# Side-chain edits in a minibinder against a DUF367 protein

The target was a DUF367 domain-containing protein from the PVC group.

Target sequence: MAPSALIIVRRGEDPRKCTVRLLRGTPGLDFLPYPLRRRPDLSRHLLLAPDAQLLTIADAGRPLLLLDASWRHAAAMRRAIGPVEARSIPPGWQTAYPRRSKTHADPATGLATIEALFAALCTFGLRDDSLLRCYPWRHAFLALNRDLLPPD

Starting binder sequence: DERLIREMRRLSRLLRRRGPDNERLRRRFERVARRVARRMGGTAEAFRNNRNQRLIQVMTRRRFFLLSADGELFIYPN

The two are predicted to dock like this:
């Protein structure tokens, strides 16, 4: 089963902070800029968000929706996009993405976008470490979360 | 450069024996990690993750190093 996700990337974000930037062109991963020119059909998507029902393997087959922006901007984007069915990544995943202490920790998951995508797919039993091939902190991320990883 | 890697292993062992939160040993590990980064053309990062765990990471062209919150040192080829 190939990954299926829509990633909405806020305009004006520093591209060096975008952990999914190098995944453009990956089959099953679609990217749209925010602000959106048109709201896409999101009727089947599951938004990864911190305040929702936990994601489970029963959700496999639904395309994922991720908002790639700082925490505060992502909250505003979510409000602007309107209602979308949402799920939260199960607890316990640890980020390997270094954050300078100029701001609050991100709420709920605290995962970089690529980490959240990978964790959601792992929840579906779809472990594909090649999705992390361009993520500089992939080794730490896998090591920190080894007890949560499905069989390779 | 193997001398610096041996020092990281030694500091990891000391952290596990004497307590993984030992500030003097963690600061010493961080100094060695930054020296490795300078000499091997990489980066070293010390930070607290979303679970409030203290991590020190070194990424270089050939190797990746992680010191976990429990004082365990992981070394991987990059």
């Amino acid at each position: 089963m190939a990954p299926s996700a829509l990633i909405i990337v806020r305009r004006g974000e520093d591209p060096r902070k975008c952990t999914v930037r190098l995944l453009r062109g990956t089959p099953g991963l679609d990217f749209l800029p925010y602000p959106l020119r048109r709201r896409p059909d999101l009727s089947r998507h599951l938004l990864l968000a911190p305040d929702a029902q936990l994601l489970t393997i029963a959700d496999a087959g639904r395309p994922l929706l991720l908002l790639d922006a700082s925490w505060r901007h992502a909250a505003a984007m979510r409000r602007a996009i309107g209602p979308v069915e949402a799920r939260s990544i199960p607890p316990g995943w640890q980020t390997a993405y270094p954050r300078r202490s100029k701001t609050h920790a991100d709420p709920a998951t605290g995962l970089a976008t690529i980490e959240a995508l990978f964790a959601a797919l792992c929840t579906f039993g779809l472990r594909d470490d090649s999705l992390l091939r361009c993520y500089p902190w992939r080794h730490a991320f896998l090591a920190l979360n080894r007890d949560l990883l499905p069989p390779d | 450069d193997e001398r610096l890697i041996r020092e990281m292993r030694r500091l990891s062992r000391l952290l596990r024996r004497r307590g993984p939160d030992n500030e003097r040993l963690r600061r010493r590990f961080e100094r060695v990690a930054r020296r490795v980064a300078r000499r091997m053309g990489g980066t070293a990062e010390a930070f607290r993750n979303n679970r409030n765990q203290r991590l020190i990471q070194v990424m270089t062209r050939r190797r990746f190093f992680l010191l976990s919150a429990d004082g365990e040192l992981f070394i991987y080829p990059n």

All structures and all gains or losses in binding were predicted by computation, and none was checked experimentally.

## 1. Q57R

Q57R put a positive charge in the binder's second strand, where the contacts of Gln57 were unknown because the starting design could not be placed reliably on the target. The mutant underperformed in silico. Its placement was equally uncertain, leaving no structural explanation, and the starting design remained the current lead.

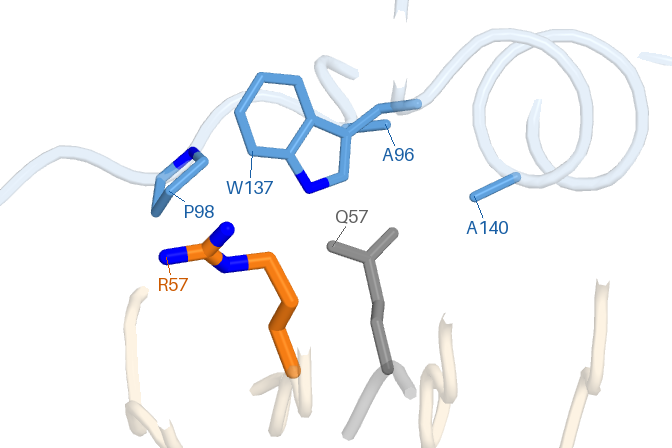
Q57R with target Ala96, Pro98, Trp137 and Ala140; close-ups show old side chains in gray, new ones in orange and target residues in blue. The close-ups each come from a single predicted structure, whose polar contacts are dashed; the description keeps to bonds found in a majority of the models.

## 2. R28E and E45L

R28E reversed a charge in the binder's second helix, and E45L made a first-strand position hydrophobic. Neither original residue had established contacts. Computed binding went up sharply, and this mutant became the current lead. The complex now had a well-defined arrangement, yet neither Glu28 nor Leu45 touched the target consistently, so direct contacts did not explain the gain.

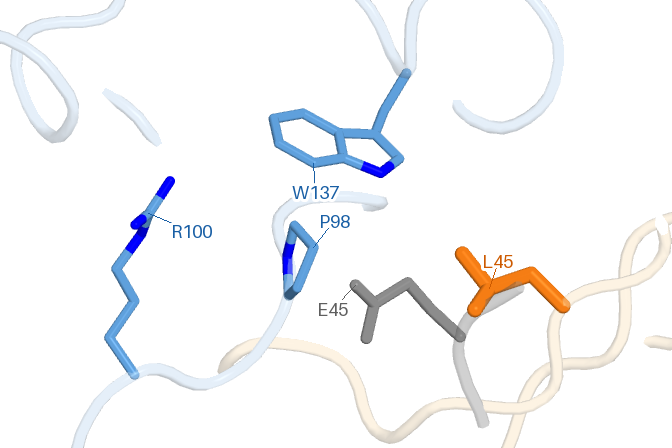
E45L with target Pro98, Arg100 and Trp137.

## 3. F47Y and E72R

F47Y added a hydroxyl to a first-strand ring that rested against target Pro98. E72R reversed the charge of a fourth-strand residue that grazed target Arg146. The calculation strongly disfavored the pair, and the lead stood. No dependable binding mode remained. Repulsion between the new arginine and Arg146 was a plausible cause, although this mutant could not separate the edits.

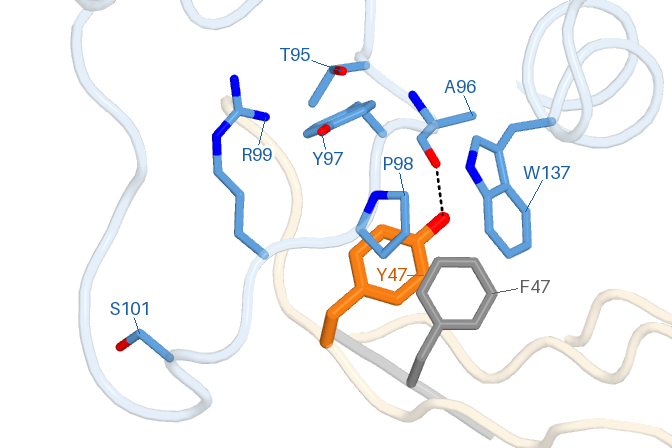
F47Y with target residues Thr95 through Arg99, Ser101 and Trp137.

## 4. F47E and R48E

F47E and R48E made adjacent binder residues acidic. Phe47 lay against target Pro98, while Arg48 hydrogen-bonded backbone to backbone with target Arg99, despite their like charges. The modelled interface deteriorated severely, and both edits were dropped. The binder no longer settled in a clear position. Losing the ring against proline may have outweighed any relief of charge repulsion.

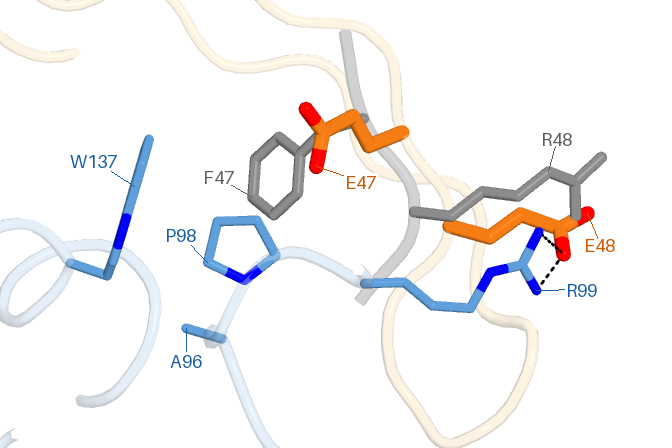
R48E and F47E with target Ala96, Pro98, Arg99 and Trp137.

## 5. N49D

Binder Asn49, in the first strand, touched target Thr95 and hydrogen-bonded to its backbone. N49D kept its shape but exchanged the amide for a carboxylate. Computed binding fell steeply, so asparagine stayed. The mutant could not be positioned with confidence. Aspartate lacks a side-chain hydrogen-bond donor and is costly to bury, either of which could explain the loss.

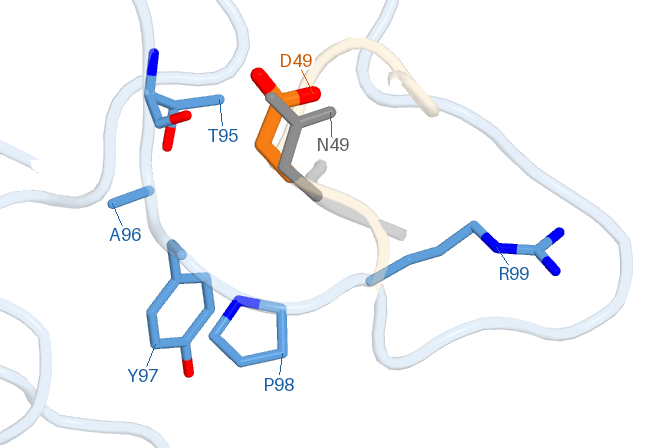
N49D in superimposed designs, with target residues Thr95 through Arg99.

## 6. N52G and Y76T

N52G removed a second-strand side chain that only brushed target Arg99, and Y76T shortened a fourth-strand residue lying against target Ala143. The mutant outperformed the current lead in silico and replaced it. Gly52 still skimmed Arg99, and Thr76 made no lasting target contact. The tyrosine was evidently dispensable in this combination, but the contacts did not reveal which edit helped.

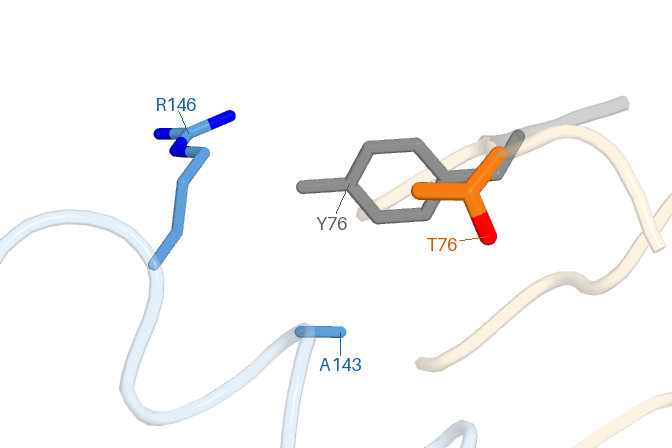
Y76T with target Ala143 and Arg146.

## 7. F47L

In the current lead, binder Phe47 nestled against target Pro98 and Trp137. F47L kept the position hydrophobic but removed its ring. The calculation heavily disfavored this edit, and it was discarded. Leucine gave no reliable complex, suggesting that hydrophobicity alone was insufficient: a flat aromatic face suits proline and tryptophan rings better than a branched chain does.

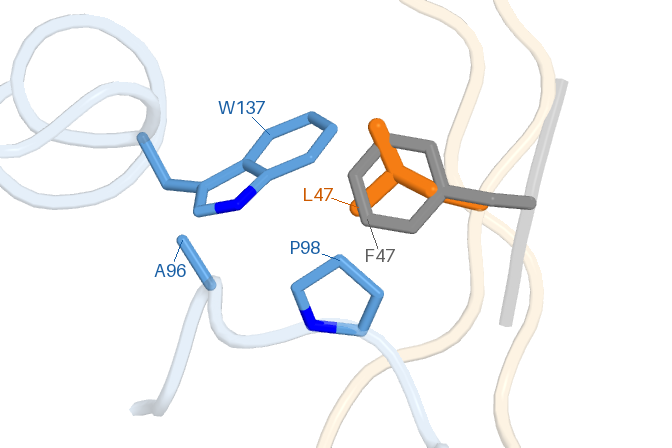
F47L in superimposed designs, with target Ala96, Pro98 and Trp137.

## 8. F74L

F74L made the same substitution in the binder's fourth strand, where Phe74 covered target Ala143 and Arg146. The mutant underperformed by a wide margin in silico, and phenylalanine was retained. With the placement now uncertain, the likely reason was that leucine could not span both the alanine methyl and the long arginine side chain on this target helix.

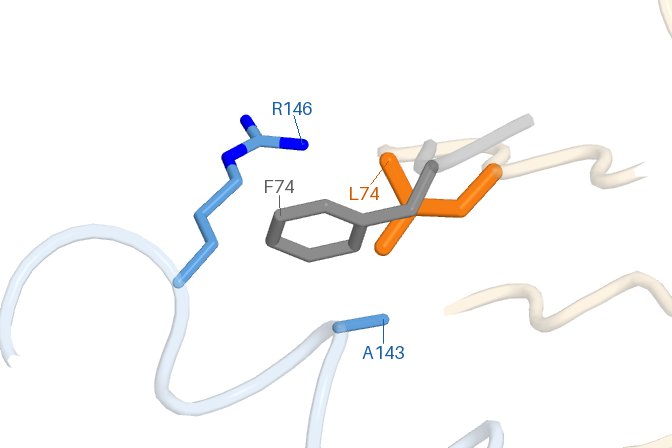
F74L with target Ala143 and Arg146.

## 9. G52N and L55R

G52N restored the binder's original asparagine where glycine lightly touched target Arg99. L55R put a charge in place of a second-strand leucine that met target Leu144. The modelled interface deteriorated greatly, leaving the lead unchanged. The binder sat differently, with Arg55 hydrogen-bonded to the backbone of target Thr95 and Asn52 making no persistent contact. Since an earlier lead had tolerated Asn52, the lost leucine pairing was the likelier cause.

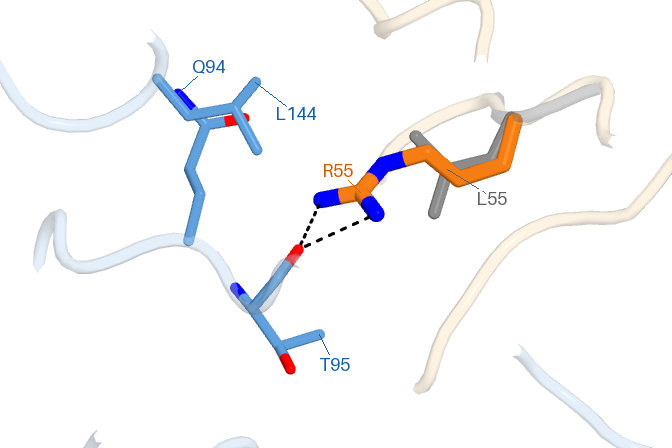
L55R in superimposed designs, with target Gln94, Thr95 and Leu144.

## 10. F64W and L66Y

F64W and L66Y enlarged residues in the binder's third strand. Phe64 contacted target His139 and Ala140, and Leu66 contacted target Ala140 and Leu144. Computed binding went down markedly, and neither edit was kept. The prediction offered no trustworthy arrangement. Either larger ring might have crowded the target helix, since a small residue such as Ala140 invites a close approach.

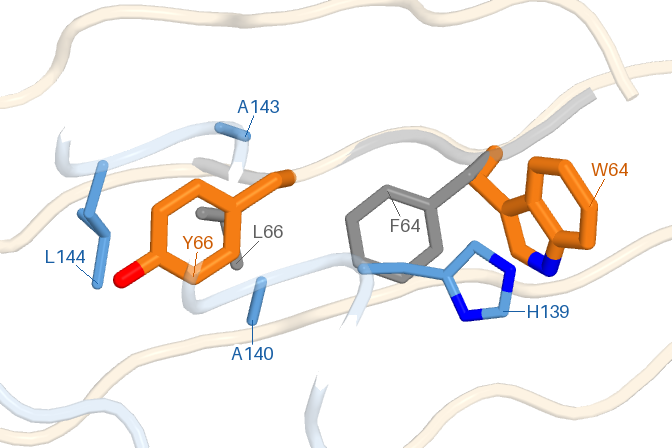
F64W and L66Y in superimposed designs, with target His139, Ala140, Ala143 and Leu144.

## 11. R48G and G52A

R48G stripped the side chain from the binder residue whose backbone bonded to target Arg99, and G52A added a methyl at the fringe of that same arginine. The pair fell far short of the current lead in silico and was set aside. No clear binding mode emerged. Flexible glycine may have loosened the strand that presented the backbone bond, though a penalty from Ala52 could not be excluded.

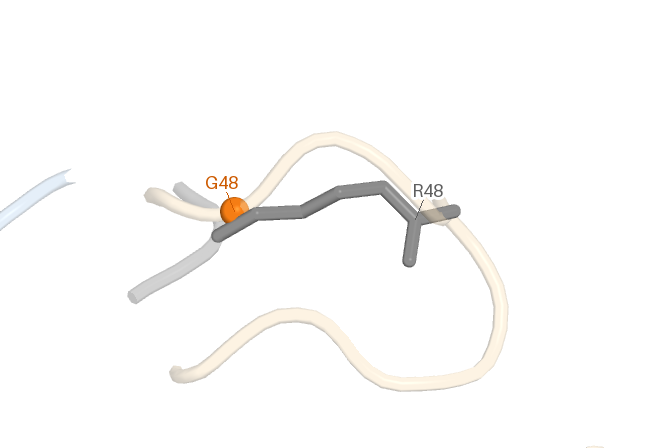
R48G in superimposed designs, with no target residue near enough to be drawn.

## 12. F47Y

F47Y now appeared alone, at the binder ring touching target Pro98 and Trp137. The modelled interface improved, and the mutant became the current lead. Tyr47 preserved those contacts and added a hydrogen bond to the backbone of target Ala96, probably through its hydroxyl. This pointed to E72R as the liability in mutant 3, although the background had also changed since then.

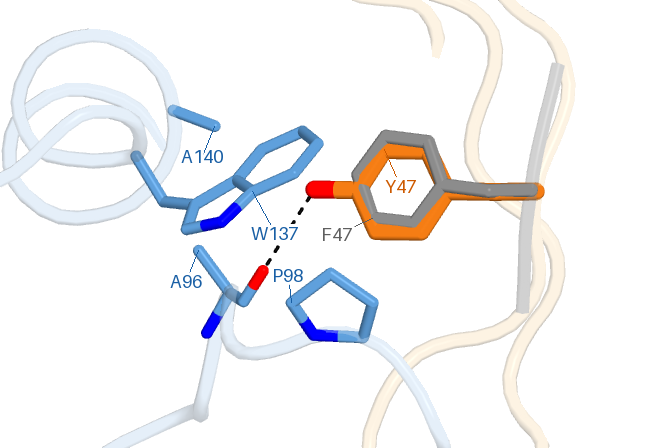
F47Y with target Ala96, Pro98, Trp137 and Ala140.

## 13. N49K

N49K placed a long, positive side chain where binder Asn49 fitted against target Thr95 and bonded to its backbone. The calculation strongly disfavored it, and Asn49 was kept. The binder again lacked a defined position. Because lysine can donate hydrogen bonds and still fared poorly, as aspartate had, the site appeared to need a compact, neutral amide.

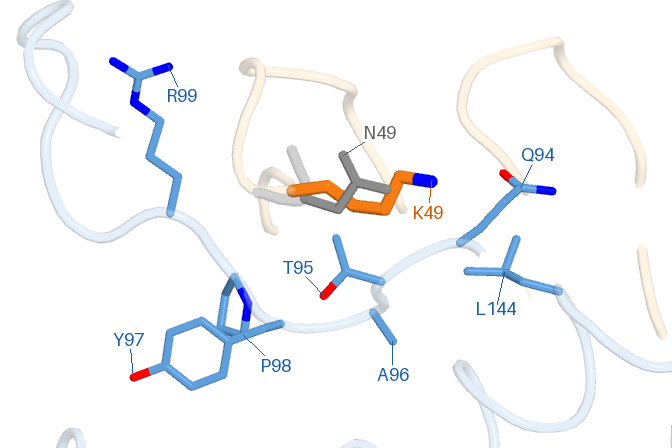
N49K with target residues Gln94 through Arg99 and Leu144.

## 14. Q57M and L66F

Q57M replaced a polar binder residue lying against target Trp137. L66F introduced a ring where leucine met target Ala140 and Leu144. Computed binding dropped substantially, and the lead held. The mutant's contacts could not be assigned reliably. Both mutants with an aromatic residue at position 66 had now lost ground, consistent with crowding, but each carried another edit.

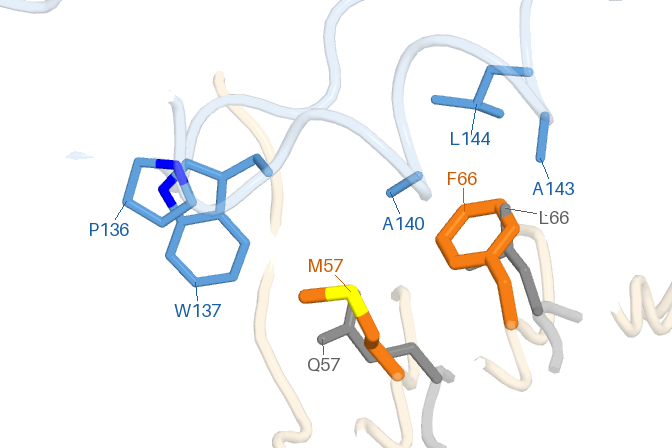
L66F and Q57M with target Pro136, Trp137, Ala140, Ala143 and Leu144.

## 15. E72M

Binder Glu72 formed a salt bridge with target Arg146 in the current lead, and E72M removed its charge. Computed binding was essentially unchanged, and the edit was not adopted. Met72 had no regular target contact, so the bridge seemed to contribute little, as is common for ion pairs exposed to water. A neutral residue was tolerated where a positive one may not have been.

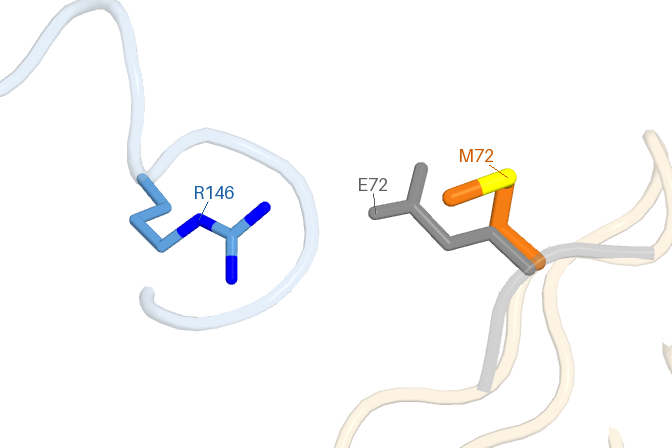
E72M with target Arg146.

## 16. R48V and N50Y

R48V altered the binder residue that bonded backbone to backbone with target Arg99. N50Y replaced a loop asparagine that lay against target Tyr97, paired with its backbone and also hydrogen-bonded to the backbone of target Gly110. The mutant underperformed in silico and was not carried forward.

The backbone pairings survived, Tyr50 still touched Tyr97, and Val48 gained contact with Arg99, but the bond to Gly110 disappeared. Binder Arg51 shifted from target Thr109 to Thr95, and binder Gln57 left target Trp137. These losses probably outweighed the gains, though neither edit was isolated.

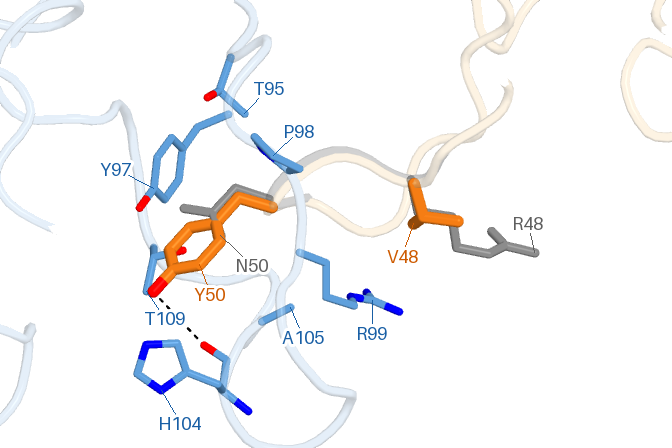
N50Y and R48V with target Thr95, Tyr97, Pro98, Arg99, His104, Ala105 and Thr109.

## The resulting design

Mutant 12 was the best overall, combining R28E, E45L, N52G, Y76T and F47Y. It far outperformed the starting design in silico and had a confidently predicted interface.

Final binder sequence: DERLIREMRRLSRLLRRRGPDNERLRREFERVARRVARRMGGTALAYRNNRGQRLIQVMTRRRFFLLSADGELFITPN

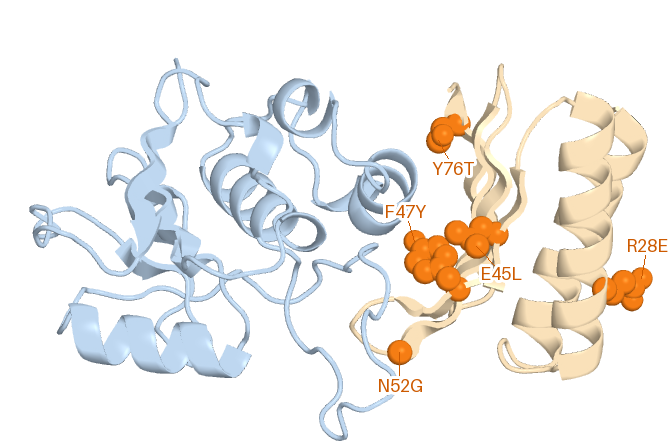
The whole final complex, with the target in pale blue, the binder in pale orange and side chains that differ from the start as orange spheres.

## What the predictions favored

Along the target loop from Thr95 to Arg99, the predictions favored backbone recognition supported by an aromatic ring. Binder position 47 did best as tyrosine, which met Pro98 and Trp137 while bonding to Ala96, and position 49 as asparagine, bonding to Thr95. Binder residues 48 and 50 paired with the target backbone, and Asn50 also reached target Gly110. Binder Leu45 and Gln57 added contact with target Trp137.

Against the target helix, the favored surface was hydrophobic and closely fitted: binder Leu55 and Leu66 at Leu144, Phe64 at His139 and Ala140, and Phe74 across Ala143 and Arg146. Binder Met59 and Asn78 also engaged target His139, but were never varied. The salt bridge from binder Glu72 appeared optional.

The clearest edits to avoid were leucine at binder position 47 or 74 and either charge at 49. Paired edits also argued, less directly, against arginine at 55 or 72, glycine at 48, tyrosine at 50, and bulkier side chains at 64 and 66.